Side-chain edits in a minibinder against ribosomal protein L19

An exposed strand bordered by nonpolar side chains poses a double chemical problem: a binder must satisfy backbone hydrogen bonds while covering the greasy surface beside them. Such a site was examined on 50S ribosomal protein L19 from Carnobacterium. All structures and binding outcomes came from computed models of the complex, and none was measured.

Target sequence: MPNITASFEGILREKQVPLAKSIDEQKQTFYSGSFQLTPTKTLPFHVVFQSADGISDVEIVYSKLAMISNYQKKAELLELFNQLNEAETAYYRICLAGDGEVYLRLLTRTTNEVMPIYEMLITGSGIAQQIINKIEALLK

Starting binder: SLNEGFFVPEAYGDLPIEEQIKIQKEFFDLKGLEYDPDEEGLNLSPEEIDEFVEFLIEKYFPEFR

Computed backbone of the complex, before any changes:
């Protein structure tokens, strides 16, 4: 039977999803891609497997949903994020980083039965688009 | 409103926006489609999305095959 990352790559090939693969110094496997939202906006993401064998931690991140430079809106944004995290982000959470990056993050675990990981990735793309639309509405 | 998005190579998304628009226009011109980068979406059919992603990979990002 294929291991965790081989199984995930099999799904990517079947679904024709163009991801770049890299392995870091800690032997975690990164799959990186982008999601086209509008003609002028793409949304970078990565999926990280801590291990190729046994049970692995998995991280999915959609990056750069927004870059916040106006700290006067920070409290309103965090209130919105709390509301969305409560009801709209399922197994993801919205976070605001110290540099102003808004990102959407999932941390979970898997065996080599990785179709649920792919399904979580797909769900995250729709959630990210919804969040971006709500951030843009707030910042107008 | 939510627009349906699709996966593209990360290297494409990392290009300066002017280059992304240029590549989009090139594809739209090849297909005889009207191009407007100010719209909320590319307004491609599922088949046209597959063709666009293939175009990106074959012409610009063969490492993503």
């Amino acid at each position: 039977m294929p291991n965790i990352t081989a199984s995930f790559e099999g799904i990517l090939r079947e679904k024709q999803v163009p991801l770049a693969k890299s392995i870091d110094e800690q032997k975690q496997t990164f799959y990186s891609g982008s999601f086209q939202l509008t003609p002028t906006k793409t949304l970078p993401f990565h999926v990280v497997f801590q291990s190729a064998d046994g049970i692995s931690d998995v991280e999915i991140v959609y990056s750069k949903l927004a870059m916040i430079s106006n700290y006067q809106k920070k409290a309103e944004l965090l209130e919105l994020f709390n509301q969305l995290n409560e009801a709209e982000t399922a197994y993801y959470r919205i976070c605001l980083a110290g540099d102003g990056e808004v990102y959407l993050r999932l941390l979970t675990r898997t065996t080599n039965e990785v179709m649920p990981i792919y399904e979580m990735l797909i769900t995250g793309s729709g959630i990210a688009q919804q969040i971006i639309n709500k951030i843009e509405a707030l910042l107008k | 409103s939510l627009n349906e998005g699709f996966f593209v190579p990360e290297a494409y998304g990392d290009l300066p926006i002017e280059e992304q628009i240029k590549i989009q226009k090139e594809f739209f011109d090849l297909k005889g489609l009207e191009y407007d980068p100010d719209e909320e979406g590319l307004n491609l059919s599922p088949e046209e999305i597959d063709e666009f992603v293939e175009f990106l990979i074959e012409k610009y990002f063969p490492e993503f095959r």

The binder's short strand paired with target Ser34 and Gln36, while its helices and loops reached the target loops around Pro18 and Pro39. Each candidate was made by editing the best binder so far, called the parent.

Y12L replaced a tyrosine in the binder's first helix that grazed target Gln36 and Thr42. Its predicted effect was to weaken binding. Leucine kept only the marginal Gln36 contact, although binder Pro37 and Val53 gained packing elsewhere. This polar patch may have favored tyrosine's reach and hydroxyl.

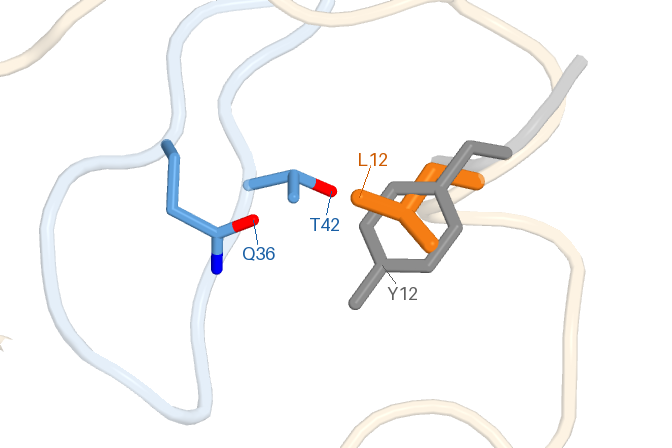
Y12L beside target Gln36 and Thr42, with the old side chain gray, the new one orange and target residues blue. Each close-up shows one of several predicted models, with close polar atoms joined by dashes; the text follows the consensus of the predictions, so the two can differ.

E39A removed a binder loop glutamate that lightly touched target Pro39. With this edit, modelled binding improved. Alanine brushed both Thr38 and Pro39 of the target, and shedding a charge near proline may have reduced the cost of displacing water. This candidate became the parent.

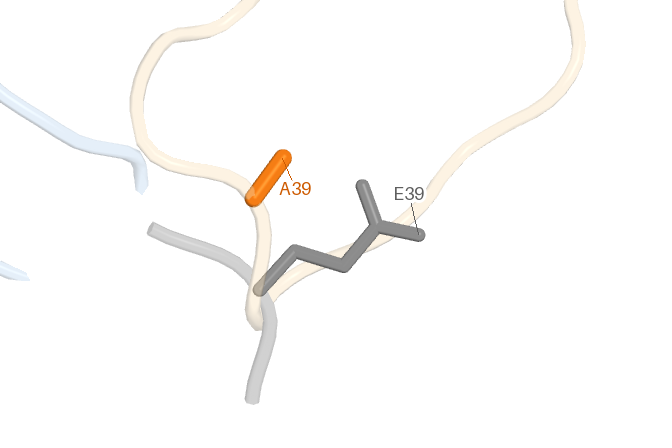
E39A, with no target residue close enough to be drawn.

I17V+F64Y changed a second-helix isoleucine resting on target Thr40 and a loop phenylalanine lying against target Pro18 and Ala20. The pair probably improved binding, according to the models, and was carried forward. Valine kept the Thr40 contact, tyrosine added target Leu19, and binder Glu10 gained a hydrogen bond to target Ser32. Neither edit could be credited alone.

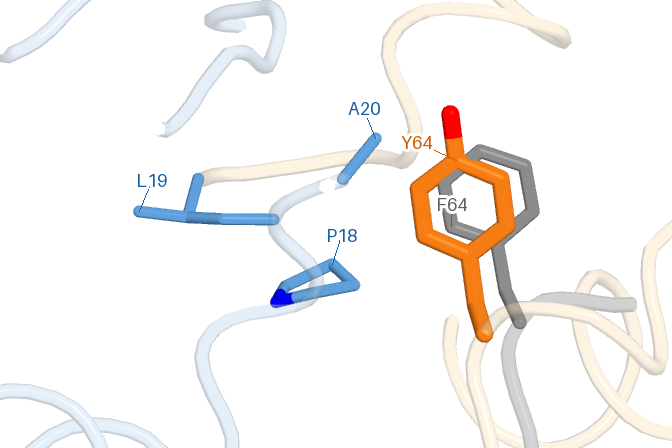
F64Y beside target Pro18, Leu19 and Ala20.

D36S+N43G altered two binder loop residues: Asp36, which skimmed target Pro39, and Asn43, which had no lasting contact. Predicted binding moved downward. Neither replacement engaged the target. Binder Pro37 settled against target Pro39, but binder Gln24 and Leu42 lost their packing with target Pro39 and Gln36, respectively, suggesting a shifted loop.

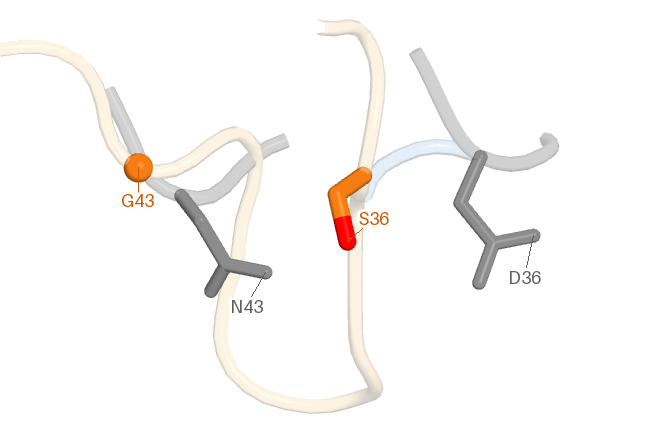
D36S+N43G, with no target residue near enough to show.

D36T changed the same aspartate near target Pro39 on its own. Its computed effect was to weaken binding greatly. Threonine made no stable contact, and the same surrounding contacts shifted as with serine. Both results suggested that aspartate helped shape the loop in a way these neutral side chains could not.

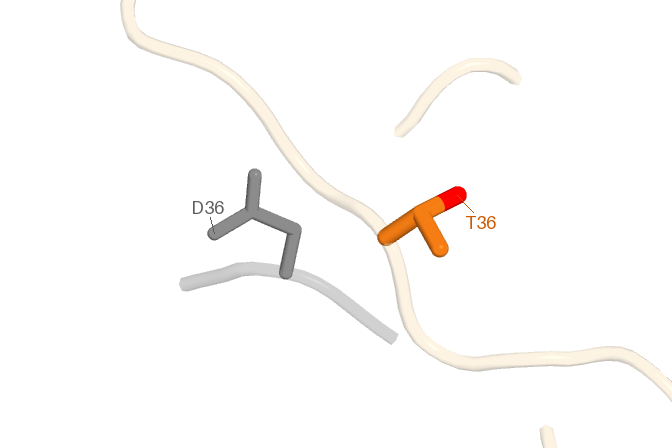
D36T, with no target residue within drawing range.

A39E+N43G replaced the binder alanine bordering target Thr38 and Pro39, along with the noncontacting asparagine. The result was a predicted loss of binding. Glutamate grazed only Pro39, and glycine made no regular contact. This agreed with the earlier preference for alanine, although N43G may have contributed.

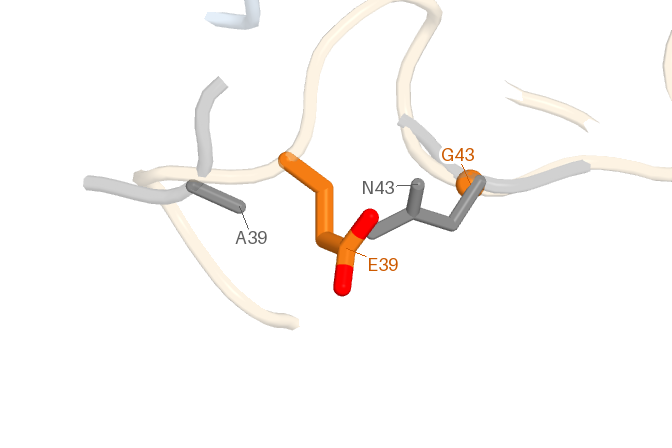
A39E+N43G, with the old binder laid onto the new pose.

P37E replaced a binder loop proline at the fringe of target Pro39 and Thr40. The models indicated that it probably impaired binding. Glutamate held no target contact, and binder Leu42 lost its packing against target Gln36. Proline's rigid ring may have kept the loop in position.

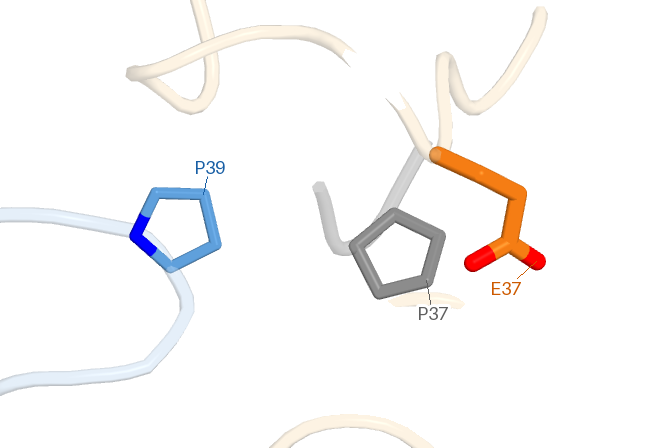
P37E near target Pro39.

Y35F removed the hydroxyl from a binder loop tyrosine that just reached target Pro39. Predicted binding moved upward, and the edit was kept. Phenylalanine itself made no persistent contact, but binder Ile21 now met target Pro39, and binder Leu42 met target Thr38. The benefit was plausibly indirect, through repacking within the binder.

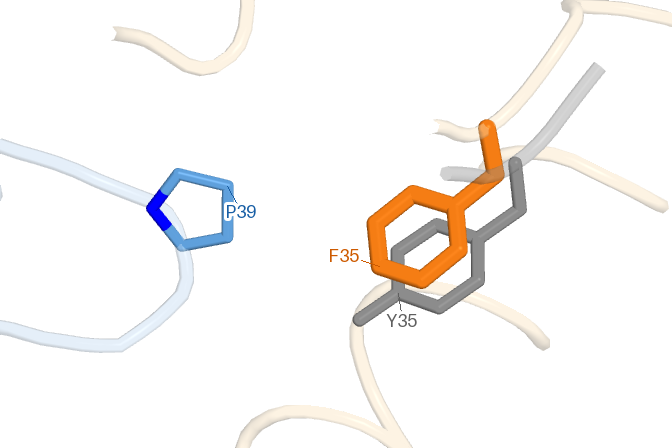
Y35F near target Pro39.

F7L+Y64F changed the binder strand's Phe7, nestled among target Val17, Phe35, Phe45, Leu121 and Ile122, and binder Tyr64, which covered target Pro18, Leu19 and Ala20. Their modelled effect was to weaken binding. Leucine lost Leu121 and phenylalanine retained only Pro18. Reduced coverage of both nonpolar patches may have outweighed contacts gained elsewhere, but the edits were not separated.

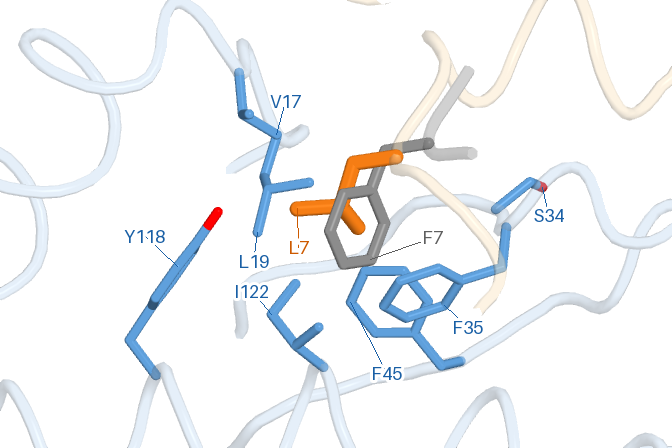
F7L among target Val17, Leu19, Ser34, Phe35, Phe45, Tyr118 and Ile122.

G5R replaced the glycine just before the binder strand, in slight contact with target Phe35 and Gln36. With arginine there, computed binding fell. It lay against target Leu37, Ser125, Gly126 and Gln129 and hydrogen bonded to Ser125. However, target Gln36 lost packing from binder Val8 and a hydrogen bond from binder Tyr12, so the added bulk may have disturbed the central interface.

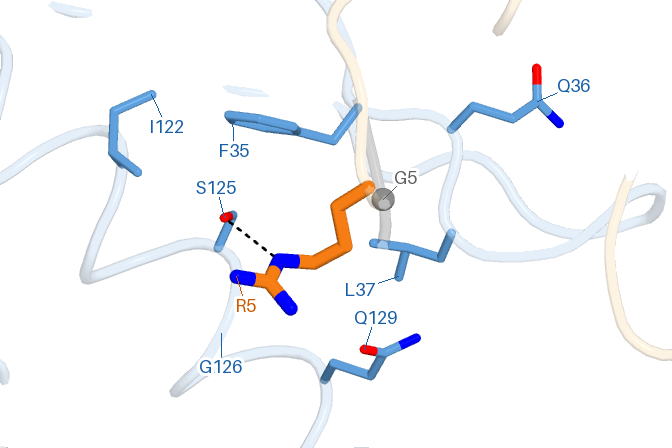
G5R among target Phe35, Gln36, Leu37, Ile122, Ser125, Gly126 and Gln129.

V8E+Q24F changed binder Val8, which paired with the backbone of target Ser34 and rested against Ser34 and Gln36, and the binder's second-helix Gln24, which contacted target Pro39 and hydrogen bonded to its backbone. The pair was predicted to impair binding severely. No reliable bound arrangement emerged, so new contacts could not be assigned. Burying a charge or losing the glutamine's hydrogen bond could each have contributed.

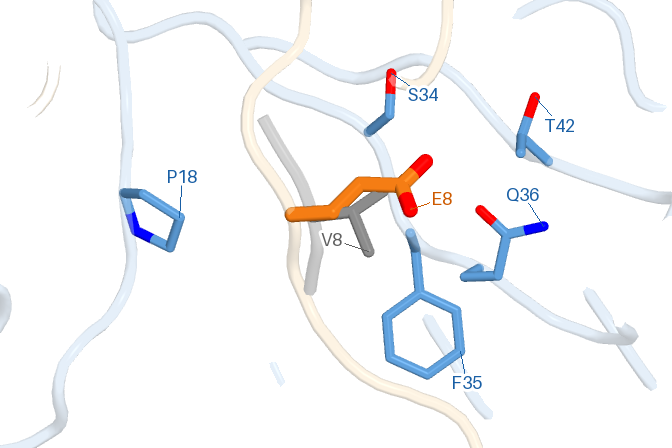
V8E with target Pro18, Ser34, Phe35, Gln36 and Thr42.

P9V replaced the proline following the binder strand, which sat against target Pro18. The predicted direction for binding was downward. Valine kept that contact, and binder Tyr12 and Ile57 gained packing, so the contacts did not explain the loss. Proline's backbone restraint may have mattered.

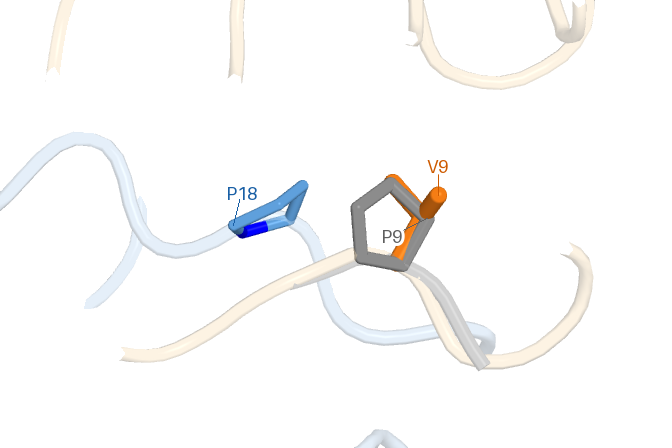
P9V beside target Pro18.

P37N exchanged the binder proline that lightly met target Pro39 and Thr40. Its expected effect was to weaken binding sharply. Asparagine made no lasting contact, and binder Leu42 lost its packing with target Thr38. As with glutamate, a loosened loop was a plausible cause.

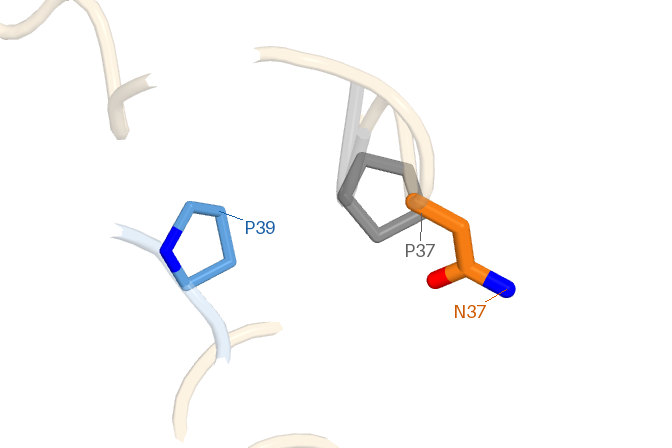
P37N near target Pro39.

V17A shortened the binder's second-helix valine, which leaned on target Thr40. The modelled result was a loss of binding. Alanine still touched Thr40, binder Ile21 joined it, and binder Gly13 gained a backbone hydrogen bond to target Thr42. These contacts left the decline unexplained, though alanine offered less nonpolar bulk than valine or isoleucine.

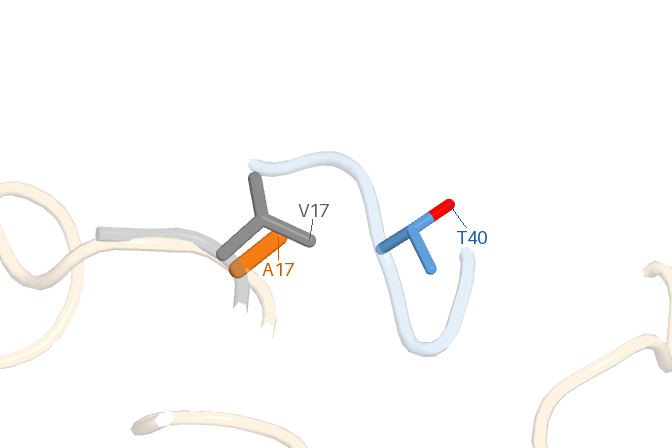
V17A beside target Thr40.

G13Q added a side chain where the binder's first helix passed close to target Ser34 and Thr42. By prediction, it impaired binding greatly. Glutamine hydrogen bonded to both and also reached target Pro44, but target Gln36 lost its hydrogen bond from binder Tyr12 and packing from binder Leu42. Glycine had probably allowed the helix to sit closer.

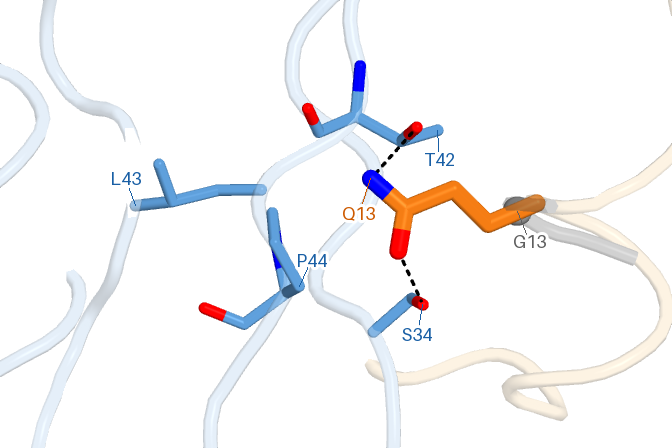
G13Q among target Ser34, Thr42, Leu43 and Pro44.

F6I replaced a binder strand phenylalanine that lay against target Gln36 and paired with its backbone. Predicted binding moved in neither direction appreciably, and the parent was retained. Isoleucine kept the backbone hydrogen bond but lost the packing, while binder Tyr12 gained packing against Gln36. The backbone seemed more important here than the ring.

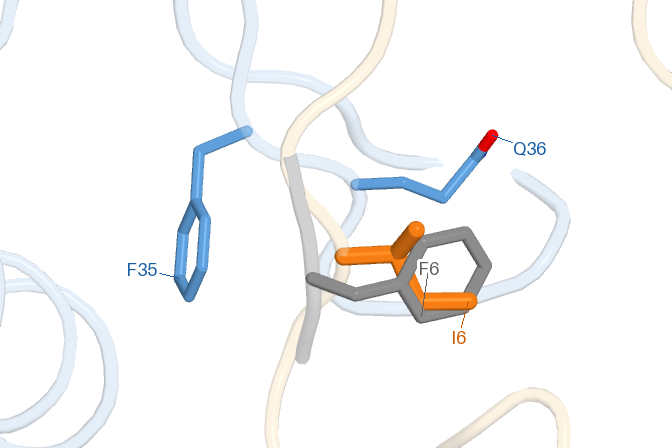
F6I beside target Phe35 and Gln36.

The best design overall carried I17V+Y35F+E39A+F64Y. Its predicted binding was far better than that of the starting binder, and its interface was modelled with confidence.

Final binder: SLNEGFFVPEAYGDLPVEEQIKIQKEFFDLKGLEFDPDAEGLNLSPEEIDEFVEFLIEKYFPEYR

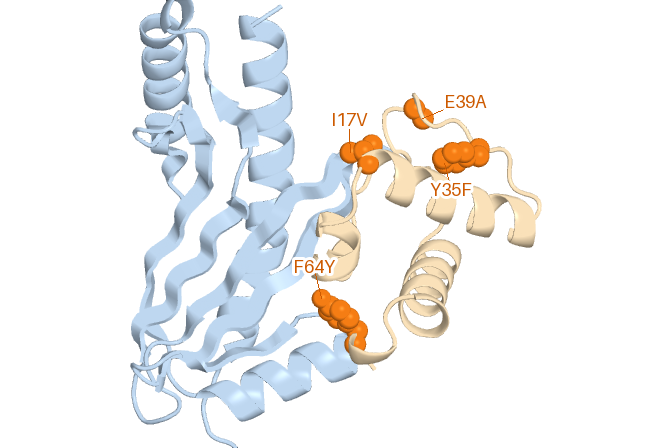
The final complex, with the target pale blue, the binder pale orange and side chains that differ from the start as orange spheres.

For this target, the predictions favored a binder strand paired through positions 6 and 8 with target Gln36 and Ser34. Position 6 accepted phenylalanine or isoleucine, while binder Phe7 filled the hydrophobic patch around target Phe35. On one flank, binder Pro9 and Tyr64 covered target Pro18. On the other, binder Ile21, Gln24 and Leu42 surrounded target Pro39, and a branched nonpolar residue at binder position 17 met target Thr40. Binder Glu10 and Tyr12 supplied hydrogen bonds to target Ser32 and Gln36. The preferences for binder Phe7, Val8, Gln24 and Tyr64 rested on paired edits and were less certain.

In the binder's long loop, the predictions favored Phe35 and Ala39 over their more polar predecessors, with Asp36 and Pro37 preserved. They disfavored replacing binder Pro9 or Tyr12, shrinking position 17 to alanine, and putting long side chains at binder Gly5 or Gly13, where new contacts came at the expense of existing ones with target Gln36.